Interviewer: The target is a DUF3168 domain-containing protein from Lactobacillales, and the binder is a nanobody. Residue numbers simply count along each chain.
Target sequence: MIKPSITQELYDTIYFNLEKMCYTVYEKLPEEEVPYPFIVMGPIHKRHRNLKTAIGVICDVDIDVWGDSESRFSVDSIIDEIDSVTRINTDSWKFIKRINESDCQILHDNSTDHDLLHGVMSLVFESR
Starting nanobody: EVQLVESGGGLVQAGGSLRLSCVASGITDEPIVQAWYRQPPGNERDWVATIRKYGTEYADSVKGRFTVSRDNAKNTLYLQMNSLEPEDTATYYCWDFQESIWGQGTLVTVSS

Predicted starting complex, target first:
């Protein structure tokens, strides 16, 4: 009886949902130069909720969206689509996005020789 | 709870046409990204077409033959399938990105 963990189910479901949206998704920042835009999914962090009345699992999902100055289908559009998510239904779990604890922003990254756009998404999901 | 229900499948001769529908029920904000997938007998689900706010995208195998469209007033996603071929035989599923849900599927069988 081998089942993926709750975090593995969530990770896999989000990853494949992003691919279904025809986005290029990586599990870590690629070592070689790749076309913009692309998405990097960070690890899922599970938290226990200290609740008197309910057992809840909170999962933090970090998503990075990278683009260059010429990415016309911009980092902004990708973020808007991902931010529109309200629920994630995995094989075993229903997750609801906690809007008030989720955040996204676009940063201008000048740490390389090129001007880059870096969408930083911190999404929080609760299992019910 | 949001549910997706496909309809319009059936038996059709090669060269024929069908229009599939996917009706969303429940409380849903205006959809942003929705797609059609198909699962041929004994195979994995394959992507067919995606409709998003600013456009549509198609798998190479269906370009020029299939058209995805959406009527937001009816909460309905459509797939118009023309020039059907036997390899189009599959169970067709709709998918909604925001709700992360699949429909139950509708079977399309294309005979020679």
């Amino acid at each position: 009886m081998i089942k993926p963990s709750i975090t593995q189910e969530l990770y896999d479901t989000i990853y494949f949902n992003l691919e279904k949206m025809c986005y290029t998704v990586y599990e870590k920042l690629p070592e070689e130069e790749v076309p913009y835009p692309f998405i990097v999914m960070g690890p899922i962090h599970k938290r226990h909720r200290n609740l008197k009345t309910a057992i809840g699992v909170i999962c933090d999902v970090d998503i990075d969206v990278w683009g260059d100055s010429e990415s016309r289908f911009s980092v902004d559009s990708i973020i808007d689509e991902i931010d529109s998510v309200t629920r994630i239904n995995t094989d075993s779990w229903k997750f609801i996005k906690r809007i008030n604890e989720s955040d996204c922003q676009i940063l201008h990254d000048n740490s390389t020789d090129h001007d880059l756009l870096h969408g930083v998404m911190s999404l929080v999901f609760e299992s019910r | 709870e949001v549910q997706l229900v496909e309809s319009g499948g059936g038996l059709v001769q090669a060269g024929g046409s069908l229009r599939l529908s996917c009706v969303a029920s429940g409380i849903t904000d205006e959809p942003i990204v929705q797609a059609w997938y198909r699962q041929p007998p004994g195979n994995e689900r394959d992507w067919v077409a995606t409709i998003r706010k600013y456009g549509t995208e198609y798998a190479d195998s269906v370009k020029g033959r299939f058209t995805v469209s959406r009527d937001n007033a009816k909460n309905t996603l459509y797939l118009q399938m023309n020039s059907l071929e036997p390899e189009d035989t599959a169970t067709y599923y709709c998918w909604d990105f925001q709700e992360s849900i699949w429909g139950q599927g509708t079977l399309v069988t294309v005979s020679s």
The structures, and every gain, loss or tie we discuss, are computational estimates, not measurements. The first mutant is V33→I/S100→T/I101→N. What do the old residues do?

Designer: V33, in CDR1, packs on the target's M21 and E81. In CDR3, S100 hydrogen-bonds to N17 and packs on I88, while I101 only grazes N89. The calculation rates this mutant about level with the start, so the starting design stays the best so far. I33 keeps V33's contacts, T100 shifts to the backbone of N89 and to T90, and N101 finds no lasting partner. Elsewhere, Q98 loses contacts with S84 and T86 while D29 gains a salt bridge with R87, so gains and losses may roughly cancel.

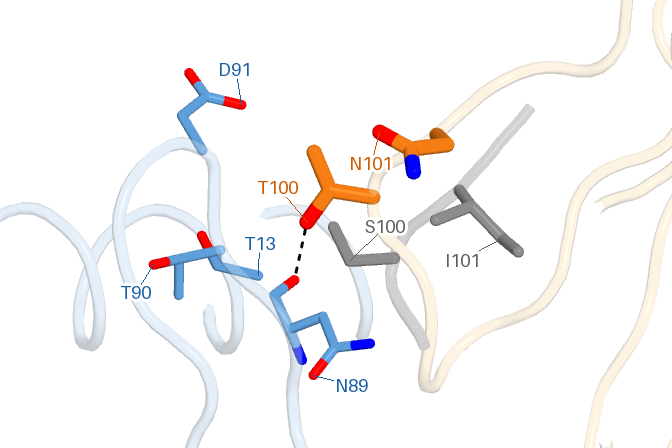
S100→T/I101→N near target residues T13, N89, T90 and D91, with old side chains in gray, new ones in orange and the target in blue. Dashes in these pictures mark polar contacts in a single prediction; the description keeps to bonds found in a majority of the models.

Interviewer: Next is K53→R/Y54→L, in CDR2, again on the starting design.

Designer: Neither K53 nor Y54 has a steady target contact to lose. This mutant outperforms the start in silico, and both replacements are carried forward. R53 forms a salt bridge with D80, and its backbone hydrogen-bonds to E81. L54 packs on F73, S74 and S77. A positive charge facing an acid and a greasy side chain beside a phenylalanine are both sensible matches, though the pair was tested together, so neither can claim the gain.

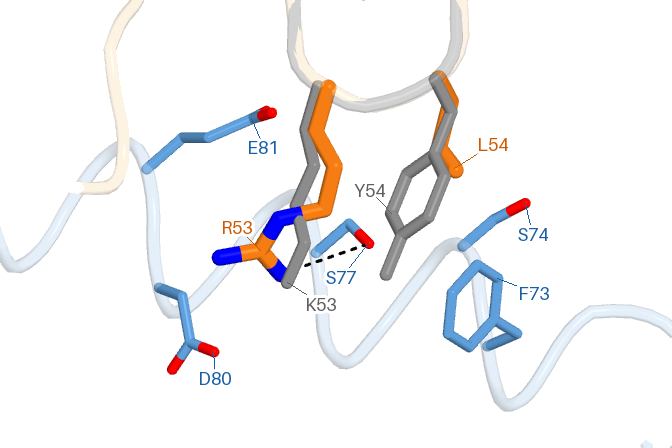
K53→R/Y54→L beside target residues F73, S74, S77, D80 and E81.

Interviewer: Now S100→R alone, on that new best design so far.

Designer: S100 sits against a target strand here: its side chain hydrogen-bonds to the backbone of R87, it packs on I88, and its own backbone hydrogen-bonds to N89. The arginine ranks far lower, and the best design is unchanged. The model can't settle on a trustworthy placement, so there are no new contacts to read. A plausible reason is that arginine is much larger than serine and brings a positive charge close to the target's own R87.

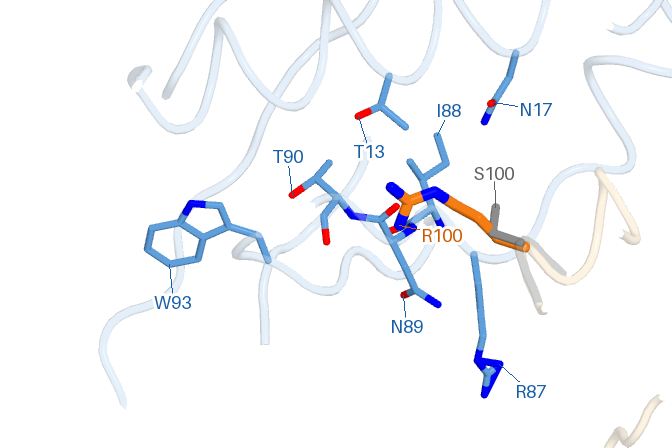
S100→R, laid onto the earlier design's pose, near target residues N17, R87, I88 and N89.

Interviewer: And S100→N, a much smaller change at the same spot?

Designer: The serine's contacts are the ones just described. Asparagine is strongly disfavored by the calculation, so S100 stays. N100 does hydrogen-bond to N17 and to the backbone of N89, but it gives up the packing on I88 and its own backbone's bond to N89. Those losses point the right way, yet they look modest beside so large a drop; the contacts don't fully explain it.

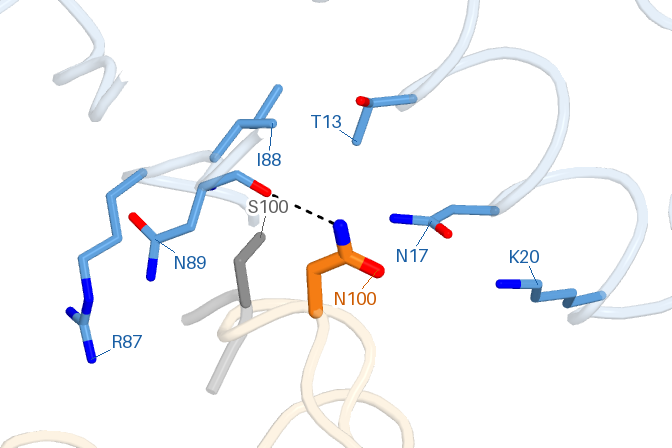
S100→N near target residues N17, K20, I88 and N89.

Interviewer: The next mutant changes three positions: R52→Y/F97→Y/S100→Y.

Designer: R52, in CDR2, packs on Y23 and E81 and forms a salt bridge with E81. F97, in CDR3, packs on N17, L18, M21 and V85. S100 is as before. The triple mutant underperforms in silico by a wide margin and is dropped, with no reliable pose for any of the three tyrosines. Tyrosine can't replace arginine's charge opposite E81, which may contribute, but the three effects can't be separated.

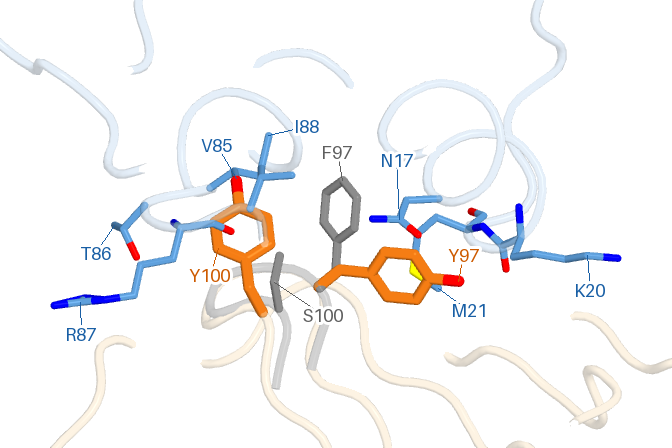
F97→Y/S100→Y, laid onto the earlier design's pose, near target residues N17, M21, V85, R87 and I88.

Interviewer: Then D29→Y, in CDR1, by itself.

Designer: D29 has no steady contact with the target in the best design so far. The replacement is expected to help, and Y29 is carried forward. Oddly, Y29 has no steady contact either. S100 now also packs on R87, while Y37 lets go of K20. That small reshuffle doesn't explain the gain, and I'd leave it unexplained.

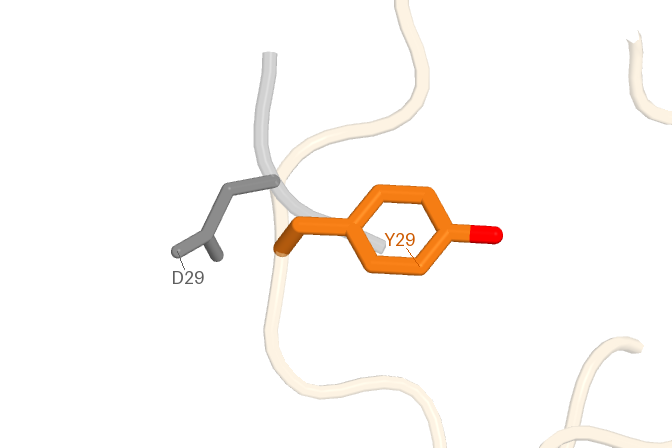
D29→Y, with no target residue close enough to be drawn.

Interviewer: On the design with Y29, the next mutant is I32→N/L54→Y.

Designer: I32, in CDR1, has no steady contact at this stage, while L54 packs on F73, S74 and S77. The pair ranks lower, so both old residues stay. N32 actually gains hydrogen bonds to D80 and S84, but Y54 merely brushes S77. Losing leucine's greasy packing on F73 is a likely part of the cost, though T50 also loses contacts with K20 and M21, and the two replacements aren't tested apart.

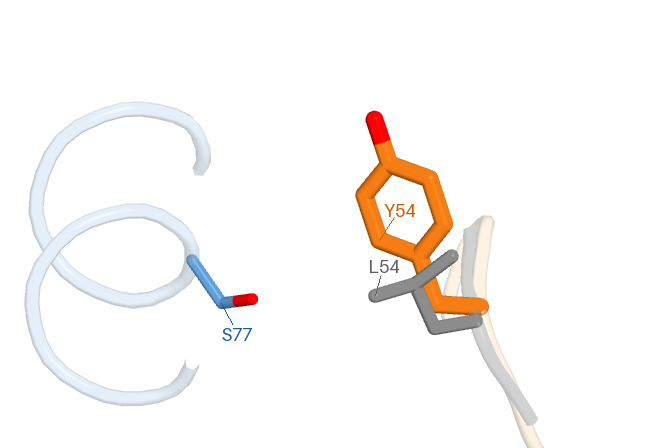
L54→Y near target residue S77.

Interviewer: S100→N comes up again, now with Y29 in place. Does the background matter?

Designer: S100 now packs on R87, I88 and N89, and keeps its hydrogen bonds to the backbone of R87 and, through its own backbone, to N89. Asparagine is again expected to hurt badly, and serine remains. The whole pose shifts, and N100 is left with one hydrogen bond, to the backbone of N89. Asparagine is only a little bigger than serine, but this crowded spot seems to tolerate it poorly in both backgrounds.

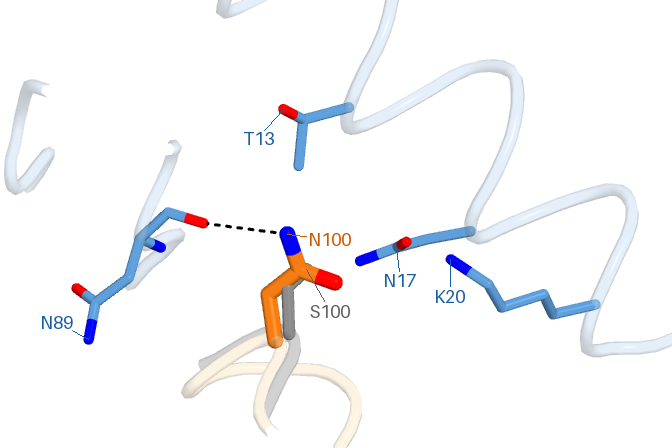
S100→N, with Y29 present, near target residues N17, K20 and N89.

Interviewer: Next, V33→G, which removes a whole side chain.

Designer: V33 packs on M21 and E81. Even so, the calculation favors the glycine, and G33 joins the best design so far. G33 itself only skims M21, but its neighbors gain: Y37 packs on K20, R52 on M21 and W95 on N17. The likely reason is size, since a missing side chain may leave room for larger neighbors to settle against the helix. The gain comes despite S100 losing its contacts with R87.

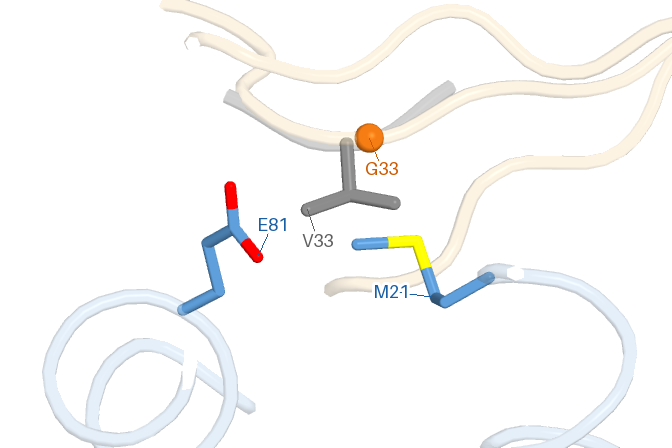
V33→G near target residues M21 and E81.

Interviewer: Another triple: R52→Y/L54→G/E99→R.

Designer: R52 packs on M21 and Y23 and has its salt bridge with E81. L54 packs on F73 and S77. E99, in CDR3, forms a salt bridge with R87, hydrogen-bonds to T86, and uses its backbone to bond to N89. This mutant ranks far lower and goes no further; none of the new residues has a dependable pose. R99 would put a positive charge where an acid had faced R87, a probable contributor, but blame can't be divided among the three.

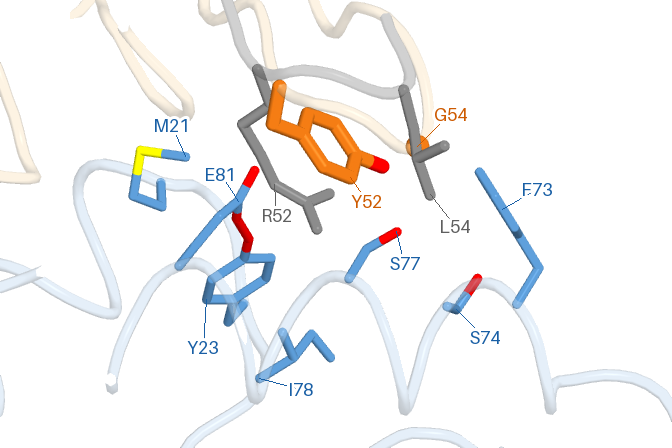
R52→Y/L54→G near target residues M21, Y23, F73, S77 and E81.

Interviewer: R52→H alone should tell us more about that position.

Designer: It does, because nothing else changes. R52's contacts are those just listed: M21, Y23 and the salt bridge with E81. Histidine underperforms in silico, though not as drastically as the triple, and R52 is kept. H52 holds on to M21 but loses Y23 and E81. Histidine is shorter and often uncharged, so it probably makes a weaker partner for the acid.

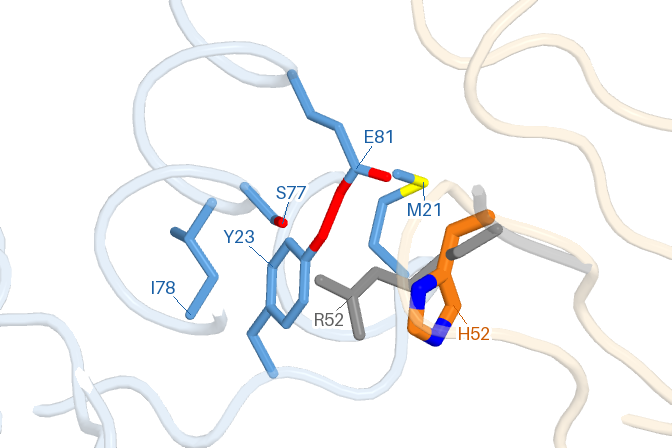
R52→H near target residues M21, Y23 and E81.

Interviewer: Next is I32→K/G33→V, which puts valine back at 33.

Designer: I32 now packs on E81 and S84, and G33 skims M21. The calculation disfavors the pair, so I32 and G33 remain. K32 gains a salt bridge with D80, and V33 packs on M21 and E81 again. Meanwhile Y37 and W95 lose K20, and R52 loses M21. That fits the idea that bulk at 33 crowds its neighbors, although K32 may share the blame.

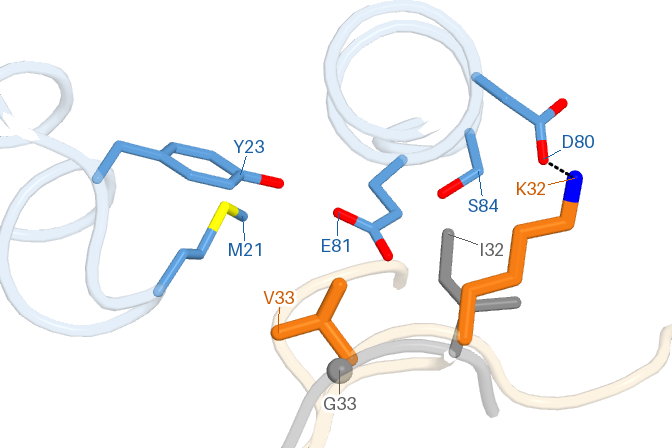
I32→K/G33→V near target residues M21, D80, E81 and S84.

Interviewer: Now R53→L/E57→R/S100→D.

Designer: R53 has a salt bridge with D80 and a hydrogen bond to S77, E57 packs on C22, and S100 hydrogen-bonds to N17 and the backbone of N89 while packing on I88. The trio ranks higher, and all three replacements are carried forward. L53 swaps the salt bridge for packing on S77 and E81, plus a backbone hydrogen bond to E81. R57 still packs on C22. D100 keeps the serine's contacts and adds a bond from its own backbone to N89. Aspartate is small and polar enough to suit that spot, but the credit belongs to the trio.

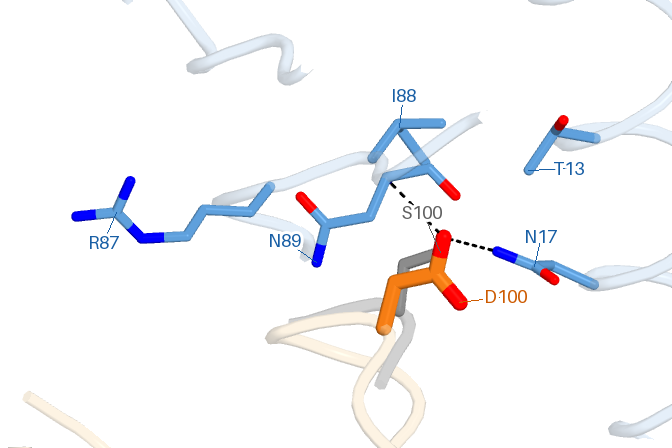
S100→D near target residues N17, R87, I88 and N89.

Interviewer: On that design, G33→L/W95→Y/D100→T.

Designer: G33 skims M21, W95 packs on N17, K20 and M21, and D100 has the contacts just described. This mutant is expected to hurt a great deal, and the best design is unchanged. L33 packs on M21 and E81, and T100 bonds to the backbones of R87 and N89 but loses N17. Y95 reaches only N17. Tyrosine's smaller ring probably covers less of the helix than tryptophan's, but that is one change of three.

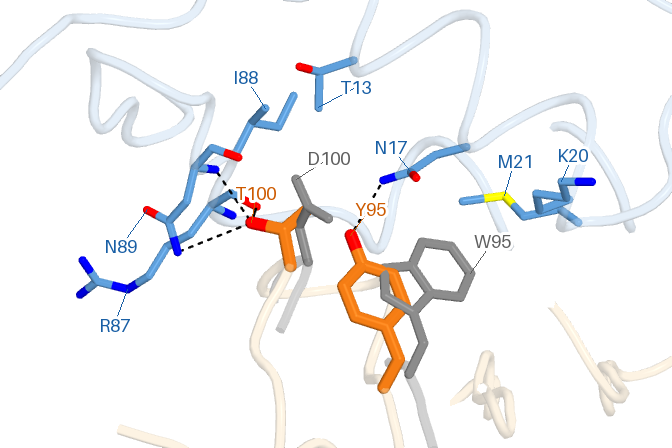
W95→Y/D100→T near target residues N17, K20, M21, I88 and N89.

Interviewer: Then T50→R/R52→K/E99→M.

Designer: T50, in CDR2, hydrogen-bonds to the backbone of K20 and packs on M21 and C22. R52 and E99 hold their salt bridges with E81 and R87. The mutant ranks far below the best design so far and is set aside, without a believable pose for the new side chains. Methionine has no charge to offer R87, which is one likely problem among several possible ones.

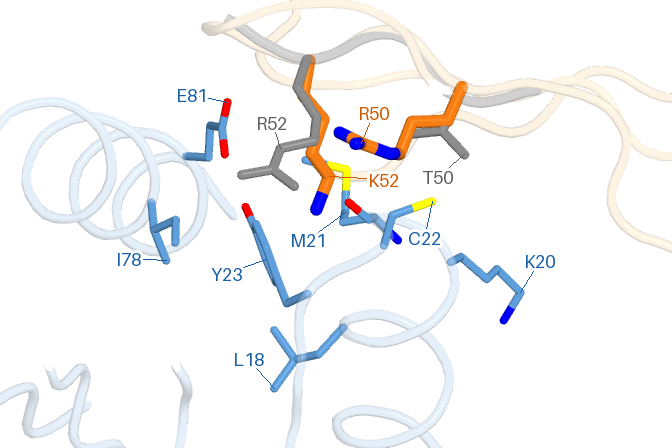
T50→R/R52→K, laid onto the earlier design's pose, near target residues K20, M21, C22, Y23 and E81.

Interviewer: And I32→L/D100→L?

Designer: I32 packs on E81 and S84; D100 hydrogen-bonds to N17 and N89 and packs on I88. The double mutant is strongly disfavored by the calculation, so I32 and D100 stay. L32 keeps only E81. L100 packs on N17, V85 and I88 but makes none of the aspartate's hydrogen bonds, and Q98 loses its bonds with T86. A greasy side chain can't replace those polar contacts, a likely factor, though leucine at 32 may matter too.

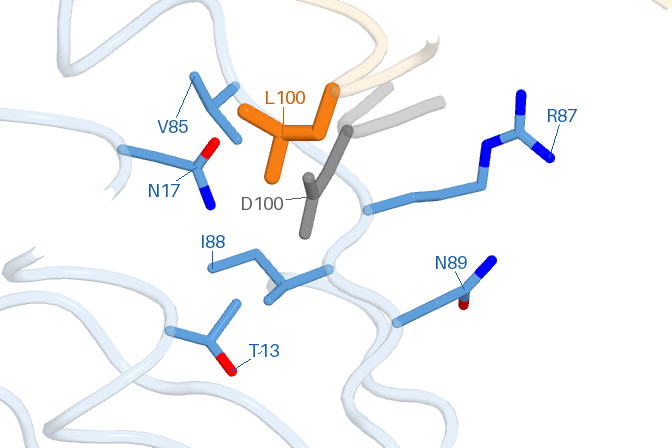
D100→L near target residues N17, V85, I88 and N89.

Interviewer: So which design finishes on top?

Designer: The one carrying Y29, G33, L53, L54, R57 and D100. It ranks far higher than the start, with a confidently modelled interface.
Final design: EVQLVESGGGLVQAGGSLRLSCVASGITYEPIGQAWYRQPPGNERDWVATIRLLGTRYADSVKGRFTVSRDNAKNTLYLQMNSLEPEDTATYYCWDFQEDIWGQGTLVTVSS

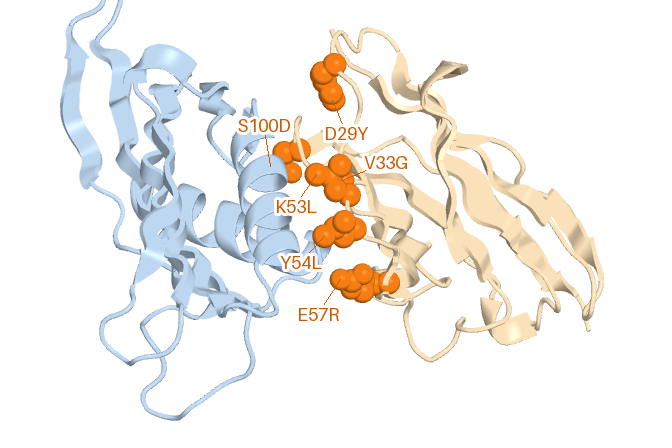
The whole final complex, with the target in pale blue, the binder in pale orange and the changed side chains as orange spheres.

Interviewer: What does this target want from a binder?

Designer: The predictions favor arginine at 52, facing E81: histidine alone ranks lower, and the mixed mutants with tyrosine or lysine there also fail. They favor an acid at 99 opposite R87, since arginine and methionine appear only in losing mixtures. Leucine at 54 suits the greasy patch around F73, and position 53 accepts either arginine or leucine within winning combinations.

At 33, small is better: glycine beats valine in a clean test. At 100, the choice is narrow. Serine and aspartate both serve, while asparagine and arginine fail alone; tyrosine and leucine fail in company, and threonine gives a tie in one mixture and a loss in another. W95 and F97 cover the helix around N17 and M21, and the mixtures that turn them into tyrosine lose. I32 is best left alone for now, though its replacements were never tested singly.

Tyrosine at 29 is favored without a visible reason. And an added contact is no guarantee: N32 and K32 both gain polar partners in mutants that rank lower.